# Mutating an antibody Fv against a bacterial anti-sigma factor antagonist

The starting design was an antibody Fv, made of a heavy (VH) and a light (VL) variable domain, set against the strands, loops and helices on one side of a bacterial anti-sigma factor antagonist.

Target sequence: MSLSIHIDPLEDHWVLKLDGGLDYSECASFRMTVDRVLRDAPPSTIIDLTGVDYLDSSGLGLLLSLSKEYGATGGRLVLVTNEVVDNILELTRLSSIFSTAPGVEEARQMLADTARL

Starting design: VH: EVKLLESGPGLVQPSQTLSLTCTVSGFSLSSYSLSWVRQPPGKGLEWIAAINPLGRTYYNSALKSRLSINRDTSKSQVFLKMNSLQTEDTAIYFCTRGSNPETLDYWGPGTMVTVSS VL: DIQMTQSPPSLSASLGDKVTITCQASQDVQIFLAWYQQKPGKAPRQLIRYADRLDLGTPSRFSGSGSGRDFSFSISNVASEDIASYYCLQDFNGYTFGAGTKLEIK

Predicted complex (target, then binder):
Amino acid sequence: MSLSIHIDPLEDHWVLKLDGGLDYSECASFRMTVDRVLRDAPPSTIIDLTGVDYLDSSGLGLLLSLSKEYGATGGRLVLVTNEVVDNILELTRLSSIFSTAPGVEEARQMLADTARL
Amino acid sequence: EVKLLESGPGLVQPSQTLSLTCTVSGFSLSSYSLSWVRQPPGKGLEWIAAINPLGRTYYNSALKSRLSINRDTSKSQVFLKMNSLQTEDTAIYFCTRGSNPETLDYWGPGTMVTVSS
Amino acid sequence: DIQMTQSPPSLSASLGDKVTITCQASQDVQIFLAWYQQKPGKAPRQLIRYADRLDLGTPSRFSGSGSGRDFSFSISNVASEDIASYYCLQDFNGYTFGAGTKLEIK
């Protein structure tokens, strides 16, 4: 399995687009990206997982770590999901832990609505 | 208006500890990272250390054992300490602001540190 | 650690020339590459961030390109105020400056 990551750093949020499998063999690459995001500490991050076809406990652990960091700072993390990712979140009972959206534009709207409230 | 200003001892002896202060205005240290960069006379730029908006610290791996960075957000100050100074530590030391999306976007004028017996 | 190989170390150009400076990273740094201008006796100034995004106030004759490991910086229509040293910086993992390129006008 391979993973490609595209990073779009914007002023008020970052978008991370992941394509491929997010498992133990690819977690080093994703960990470097997570560390880079946390170094700049943007107010919000959108992780676009629509291109992810495999996600295991290692990948979930990194997503949880990032969610914990945003919770501690009052920032926002939104996952853009597909059916595979949604099913995994439900089976692992993590659906209520993450904010999710069906698309990047919907995720942006969620961030904009919360900032104004 | 964003401003950064370094202050330091000017002349120090080998084996002593360097203490530098960066005083900032026009932005919050809780919203932006701050880095130290040095430049030996006639040579290139070398990044030394950073502290992010959450207070996490990052160090140049070659210098890490001798470095400490910390801050006082209420005084808008960032502090750098470097132990065990040697003559090759002679340089202009700059503080510079970094954050999403601008990386190292505002710089102080620099302060010269000469390490000589 | 990520190393940055910047070339050439110096350039001599005539007014109106186009010049190009390159940086090569030892590892993939994605888009996290910036370009700095430093005039003698001054602090560096960021010209370009994220490989190709001009900072506000950077003249349009400056440009950057590349991703991954190979990056280019160009000045079209070189002017006398462009006499400076130019540095790349990767900031994907740690921070590493290139060794710099000194531009002179002949």
């Amino acid at each position: 399995m391979s993973l490609s990551i595209h990073i779009d750093p914007l002023e008020d949020h970052w978008v991370l687009k992941l394509d491929g499998g997010l498992d133990y063999s690819e977690c080093a690459s994703f960990r470097m990206t997570v560390d880079r995001v946390l170094r700049d500490a943007p107010p919000s991050t959108i992780i676009d997982l629509t291109g992810v076809d495999y996600l295991d406990s290692s990948g979930l652990g990194l997503l949880l770590s990032l969610s914990k960091e945003y919770g501690a700072t009052g920032g926002r993390l939104v996952l853009v999901t597909n059916e595979v990712v949604d099913n995994i979140l439900e089976l692992t009972r993590l659906s209520s832990i993450f904010s999710t959206a069906p698309g990047v534009e919907e995720a942006r709207q969620m961030l904009a609505d919360t900032a104004r409230l | 208006e964003v401003k950064l200003l370094e202050s330091g001892p000017g002349l120090v002896q080998p084996s002593q500890t360097l203490s530098l202060t960066c005083t900032v205005s026009g932005f919050s240290l809780s919203s932006y990272s701050l880095s130290w960069v040095r430049q030996p006379p006639g040579k290139g730029l070398e990044w030394i250390a950073a502290i992010n908006p959450l207070g996490r610290t990052y160090y140049n791996s070659a210098l890490k054992s001798r470095l400490s960075i910390n801050r006082d957000t209420s005084k808008s100050q960032v502090f750098l300490k470097m132990n065990s100074l040697q003559t090759e530590d002679t340089a202009i030391y700059f503080c510079t602001r970094g954050s999403n999306p601008e990386t190292l976007d505002y710089w102080g004028p620099g302060t010269m540190v000469t390490v000589s017996s | 650690d990520i190393q940055m190989t910047q070339s050439p170390p110096s350039l001599s150009a005539s007014l109106g020339d186009k010049v190009t400076i390159t940086c090569q990273a030892s590892q993939d740094v994605q888009i996290f590459l910036a370009w700095y201008q430093q005039k003698p006796g001054k602090a560096p100034r960021q010209l370009i961030r994220y490989a190709d995004r001009l900072d506000l106030g950077t003249p349009s004759r400056f440009s950057g390109s590349g991703s991954g490991r190979d990056f280019s910086f160009s000045i079209s229509n070189v002017a006398s105020e462009d006499i400076a040293s130019y540095y790349c910086l990767q900031d994907f993992n740690g921070y590493t400056f290139g060794a710099g390129t000194k531009l002179e006008i002949k």

Binder residues carry the prefix VH or VL, and residues without a prefix belong to the target. Numbering runs sequentially along each chain and follows no antibody scheme. All structures and outcomes described here were computed, and none was measured.

The VL loops lay across target Ile7, Pro9, Trp14 and Met32, and reached the helical arginines Arg36 and Arg39. In VH, CDR-H2 met Leu38, Arg39, Ala41 and Thr73 and formed a salt bridge from VH Arg56 to Glu69, while CDR-H3 touched Leu10, Glu11 and Trp14. Each variant was compared with its parent, the best design up to that point.

1. The variant with VH Tyr58→Glu and VL Asp91→Val was predicted to bind far less tightly than the parent. VL Asp91, in CDR-L3, had formed salt bridges and backbone hydrogen bonds with Arg36 and Arg39, and VH Tyr58, in CDR-H2, had packed against Arg39. The variant could not be placed reliably on the target. Valine cannot pair with arginine and glutamate lacks tyrosine's flat ring, so either mutation could have been responsible.

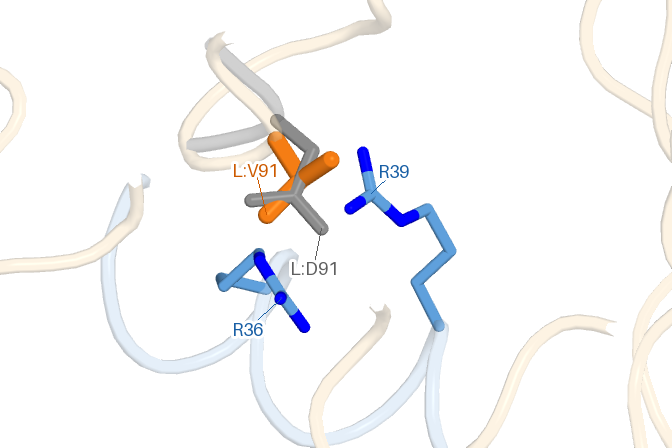
VL Asp91→Val beside target Arg36 and Arg39, with the variant laid onto the parent's pose (old side chain gray, new side chain orange, target residues blue). Dashes in these pictures mark polar contacts in a single prediction; the text goes by what most predictions agree on, which may be fewer bonds.

2. For the VL Phe92→Asp variant, predicted affinity fell far below the parent's. The phenylalanine, in CDR-L3, had rested on Met32 and Arg36, and without it no dependable binding mode emerged. A carboxylate might seem a natural partner for Arg36, but this site probably needed a broad nonpolar surface, which a small charged side chain cannot supply.

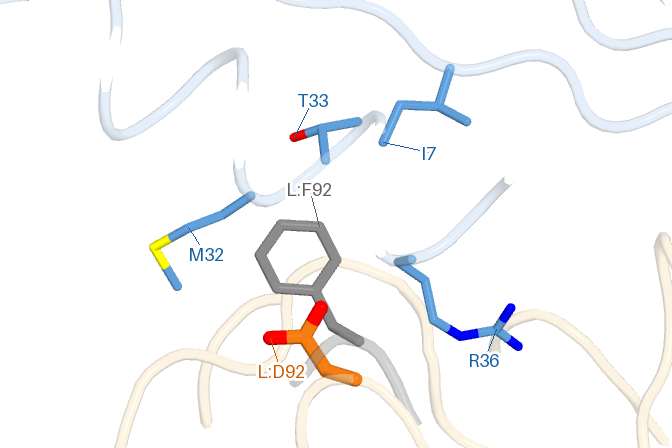
VL Phe92→Asp with target Ile7, Met32, Thr33 and Arg36.

3. The binder bearing VH Tyr58→Phe performed like the parent in the predictions and was not kept. The ring still packed against Arg39, suggesting that the hydroxyl contributed little. Elsewhere, hydrogen bonds from VH Asn100 to the Leu10 backbone and from the VL Gly94 backbone to Arg39 disappeared at no evident cost.

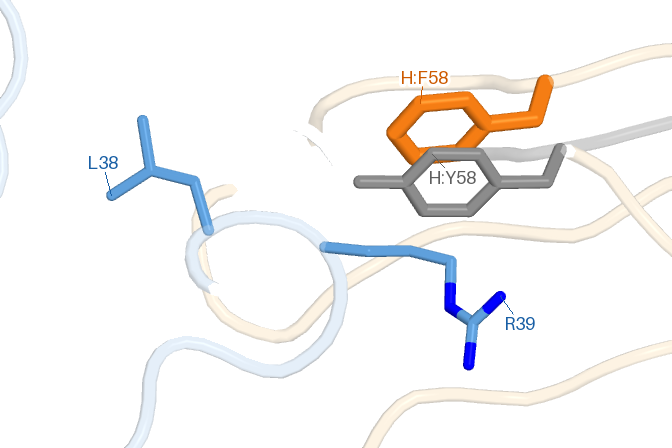
VH Tyr58→Phe with target Leu38 and Arg39.

4. Together, VH Tyr58→Asp and VL Asp91→Asn were expected to leave binding far weaker than the parent's. The modelled complex was too uncertain to show new contacts. Asparagine has nearly the shape of aspartate but no charge to pair with Arg36 and Arg39. Because the ring at VH 58 was removed as well, the importance of that charge remained an inference.

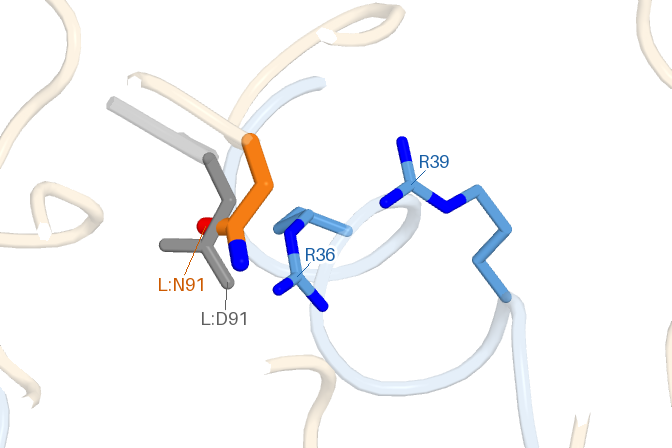
VL Asp91→Asn with target Arg36 and Arg39.

5. With VH Tyr58→Phe and VH Asn100→Val, computed affinity dropped steeply. VH Asn100, in CDR-H3, had hydrogen-bonded to the backbone of Leu10 and Glu11 and to Trp14, against which it also packed. No trustworthy pose was found for the variant. Since VH Tyr58→Phe had been neutral alone, the valine was the likely cause, perhaps because its branched, nonpolar side chain cannot make such hydrogen bonds.

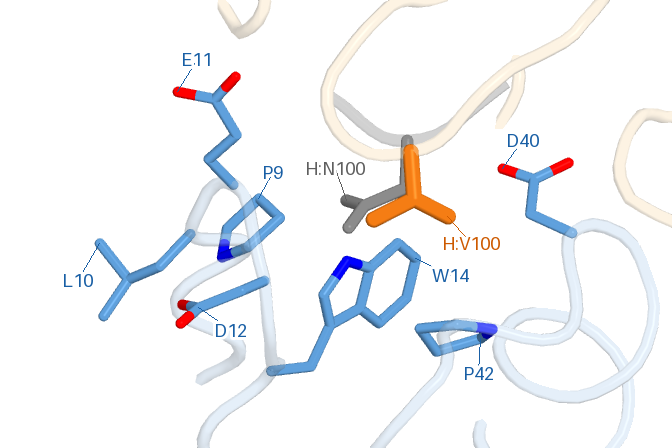
VH Asn100→Val with target Pro9, Leu10, Glu11, Asp12, Trp14, Asp40 and Pro42.

6. The binder bearing VH Asn52→Gln was predicted to outperform the parent. The asparagine, in CDR-H2, had hydrogen-bonded to the Leu38 backbone, whereas the longer glutamine made no lasting contact. VH Pro53 and VH Leu54 also left Ala41, and the latter left Thr73. Meanwhile VL Ile31 gained packing on Ile7, and VL Tyr50 packed on Trp14 and hydrogen-bonded to Asp40. The benefit therefore seemed indirect, with contacts in VH traded for contacts in VL. This variant became the parent.

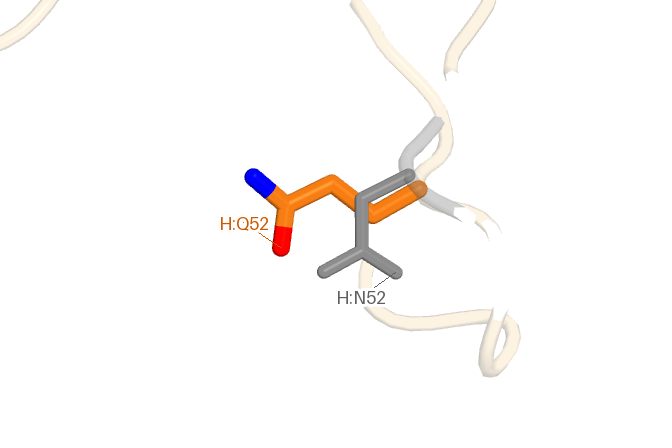
VH Asn52→Gln, with the old binder laid onto the new pose and no target residue near enough to be drawn.

7. The combination of VL Arg53→Trp and VL Asp91→Pro was predicted to bind much more weakly than the parent. VL Arg53, in CDR-L2, had formed a salt bridge with Asp8, packed on Pro9 and hydrogen-bonded to its backbone. Tryptophan removed that positive charge, while proline removed the acid facing Arg36 and Arg39 and may have distorted CDR-L3. The variant had no credible placement, and the two effects could not be separated.

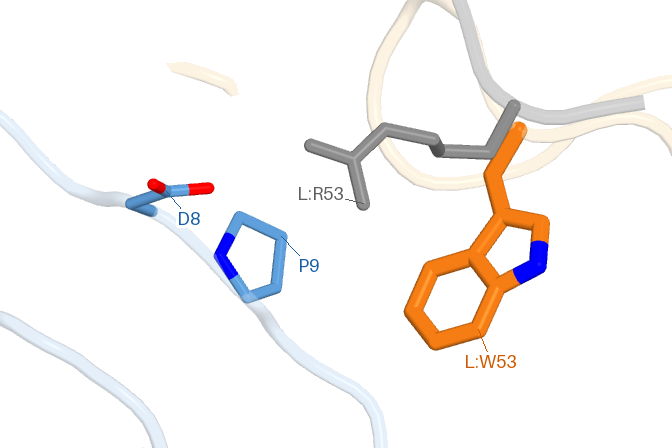
VL Arg53→Trp beside target Asp8 and Pro9, with the variant laid onto the parent's pose.

8. For the variant with VL Gln30→Glu and VL Phe32→Trp, expected affinity fell sharply. In the parent's CDR-L1, VL Gln30 had packed on Ile7 and hydrogen-bonded to Thr33, and VL Phe32 had sat among Ile7, Trp14 and Arg36. The new complex could not be modelled with confidence. The larger indole may have crowded this site, or the new charge may have been poorly suited to the surface around Ile7.

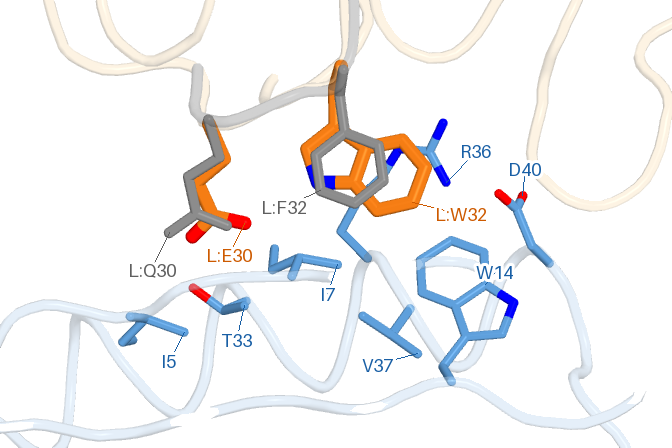
VL Phe32→Trp and VL Gln30→Glu among target Ile5, Ile7, Trp14, Thr33, Arg36, Val37 and Asp40, with the variant laid onto the parent's pose.

9. The binder bearing VL Phe32→Gln and VL Asn93→Ile underperformed the parent by a wide predicted margin. Its position on the target was left unresolved. Glutamine offered a flexible polar chain where a ring had packed against Ile7, Trp14 and Arg36, which was a plausible cause. However, isoleucine also replaced the CDR-L3 asparagine that had touched Met32, and it may have shared in the loss.

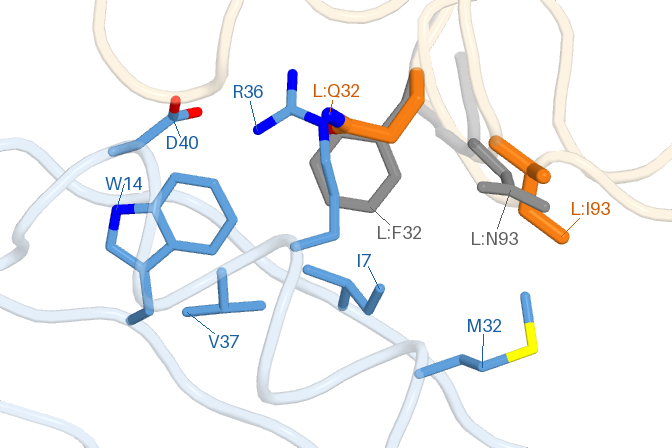
VL Phe32→Gln and VL Asn93→Ile among target Ile7, Trp14, Met32, Arg36, Val37 and Asp40, with the variant laid onto the parent's pose.

10. The variant with VL Phe32→Tyr and VL Arg53→Lys was predicted to bind far less tightly than the parent. Both mutations were conservative, yet no convincing complex resulted. The added hydroxyl may not have fitted among Ile7, Trp14 and Arg36, or lysine may not have reproduced arginine's contacts with Asp8 and Pro9. Every replacement of VL Phe32 had now accompanied a large loss, although always alongside another mutation.

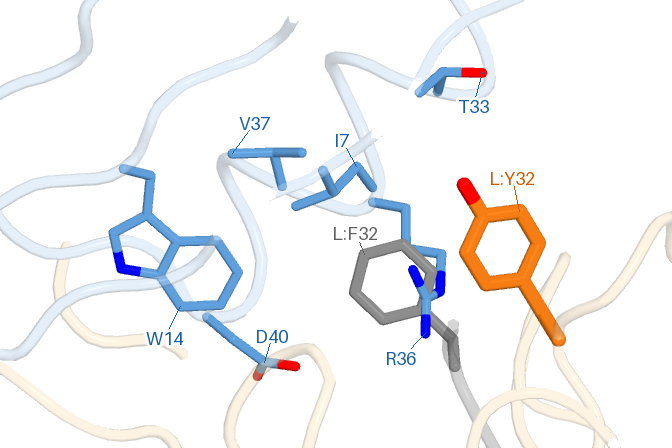
VL Phe32→Tyr with target Ile7, Trp14, Thr33, Arg36, Val37 and Asp40.

11. For the variant with VH Gln52→Asn and VH Pro53→Lys, predicted affinity rose above the parent's. Neither old residue had held a steady contact. The pose shifted, and the restored asparagine hydrogen-bonded to the Arg39 backbone, while the lysine packed on Ala41 and hydrogen-bonded to the backbone of Asp40 and Ala41. VH Leu54 returned to Ala41 and Thr73, and VH Tyr58 to Arg39. In exchange, packing was lost between VH Asn100 and Asp40, VL Ile31 and Ile7, and VL Tyr50 and Trp14. This variant became the parent. It differed from the starting design only by VH Lys53, so its advantage over the start could be traced to that residue, probably because lysine can donate hydrogen bonds to backbone carbonyls and proline cannot.

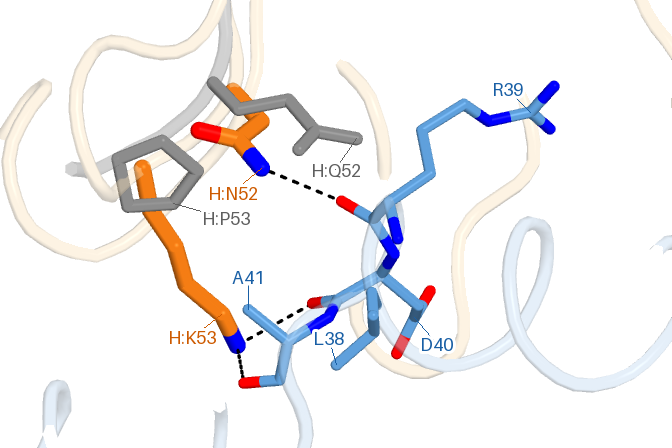
VH Pro53→Lys and VH Gln52→Asn beside target Leu38, Arg39, Asp40 and Ala41, with the old binder laid onto the new pose.

12. The binder bearing VH Tyr58→Lys and VL Asn93→Leu underperformed the parent in the calculations. The lysine did not keep tyrosine's contact with Arg39, possibly through charge repulsion, and the leucine only grazed Met32, on which asparagine had packed. VH Leu54 lost Ala41 and Thr73, and VH Pro101 lost Pro9. New contacts from VL Gln30 to Thr33, VL Ile31 to Ile7 and VL Arg53 to Pro9 apparently did not compensate.

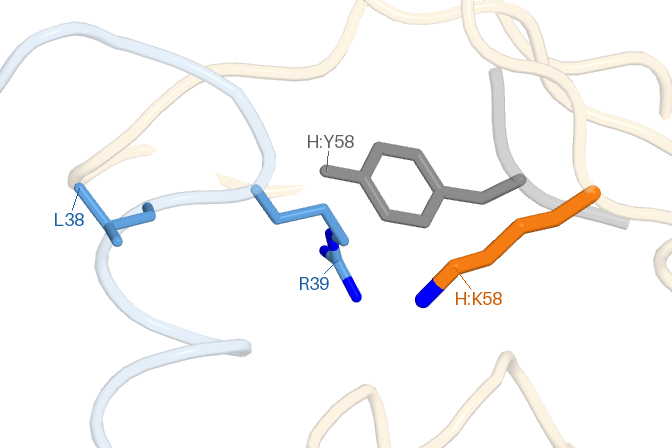
VH Tyr58→Lys with target Leu38 and Arg39.

13. The variant with VL Arg53→Trp and VL Asn93→Tyr was expected to bind less tightly than the parent. The tryptophan gave up the salt bridge with Asp8 and merely brushed Pro9. The tyrosine preserved packing on Met32, while VH Pro101 lost contact with Leu10. The missing salt bridge was the simplest explanation, though it was not tested alone. This loss was milder than in variant 7, hinting that VL Asp91→Pro had done much of the damage there, although the parents differed.

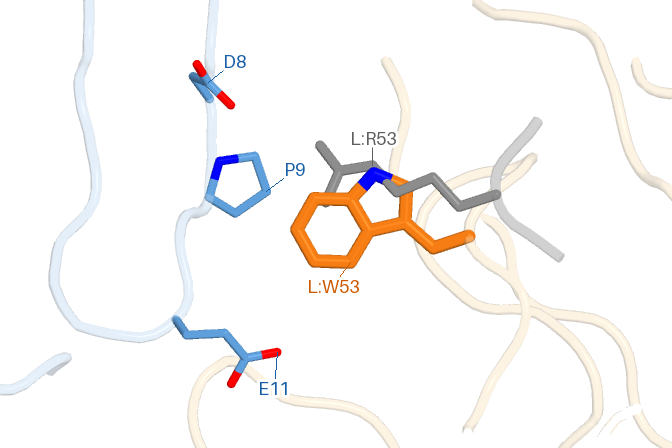
VL Arg53→Trp with target Asp8, Pro9 and Glu11.

14. With VH Leu34→Val and VL Gln30→Phe, computed affinity rose relative to the parent. The glutamine had packed on Ile7 and hydrogen-bonded to the Ile5 backbone. Phenylalanine instead packed on both isoleucines, a good chemical match for this nonpolar stretch of strand. Packing of VH Pro101 on Glu11 and of VL Tyr50 on Pro9 was lost. VH 34, in CDR-H1, had no persistent target contact before or after, so the ring was the likelier source of the gain, though an indirect effect of valine could not be excluded. Both mutations were carried forward.

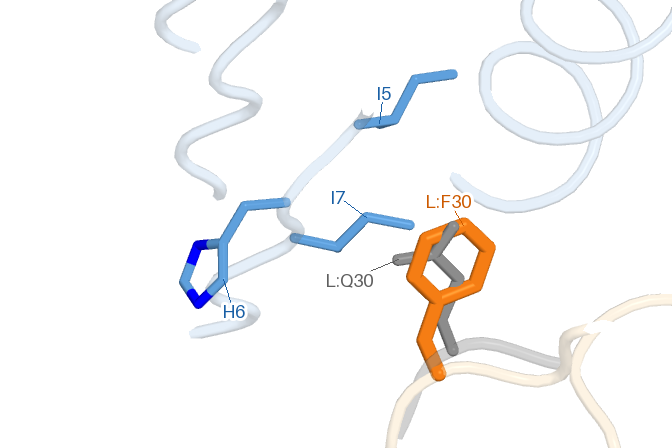
VL Gln30→Phe with target Ile5, His6 and Ile7.

15. The binder bearing VH Tyr58→Phe and VL Gln27→Lys was predicted to perform like the parent and was not adopted. Phenylalanine again preserved the packing on Arg39. VL Gln27, in CDR-L1, had scarcely reached Met32, and the lysine made no stable contact, consistent with a peripheral position.

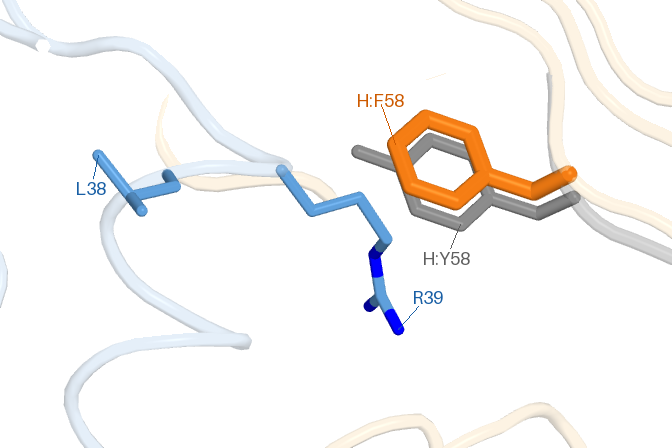
VH Tyr58→Phe with target Leu38 and Arg39.

The best design overall was variant 14, which differed from the start by VH Leu34→Val, VH Pro53→Lys and VL Gln30→Phe. It was predicted to bind far better than the starting design, with a confidently modelled interface.

Final design: VH: EVKLLESGPGLVQPSQTLSLTCTVSGFSLSSYSVSWVRQPPGKGLEWIAAINKLGRTYYNSALKSRLSINRDTSKSQVFLKMNSLQTEDTAIYFCTRGSNPETLDYWGPGTMVTVSS VL: DIQMTQSPPSLSASLGDKVTITCQASQDVFIFLAWYQQKPGKAPRQLIRYADRLDLGTPSRFSGSGSGRDFSFSISNVASEDIASYYCLQDFNGYTFGAGTKLEIK

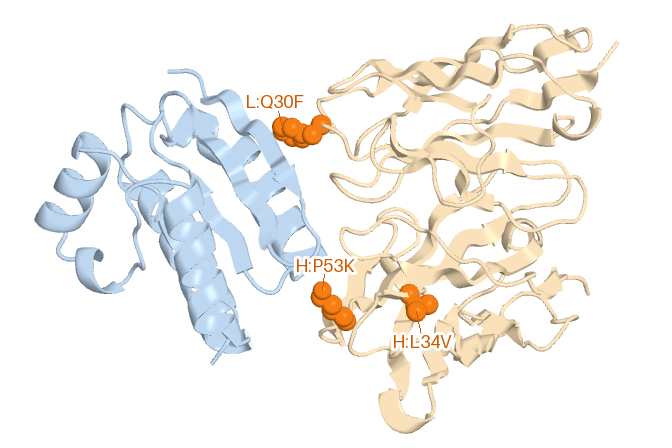
The whole final complex, with the target pale blue, the binder pale orange and the side chains that differ from the start as orange spheres.

The predictions favored a binder that met Arg36 and Arg39 with both acids and rings. In the final model, VL Asp91 formed a salt bridge with Arg36 and VH Glu102 with Arg39, although the latter acid also lay near the like-charged Asp40. VL Tyr95 and VH Tyr58 packed on Arg39, and phenylalanine served equally well at VH 58. The nonpolar surface of Ile5, Ile7, Pro9, Trp14 and Met32 was best covered by phenylalanines at VL 30, 32 and 92. In CDR-H2, the models favored hydrogen-bond donors for the backbone from Arg39 to Ala41, supplied by VH Asn52 and VH Lys53, with VH Leu54 on Ala41 and Thr73 and VH Arg56 opposite Glu69.

The clearest changes to avoid were aspartate at VL 92 and, very likely, valine at VH 100. The predictions also disfavored a charge at VH 58 and replacement of VL Phe32, VL Arg53, VL Asp91 or VL Asn93, although that evidence came entirely from paired mutations.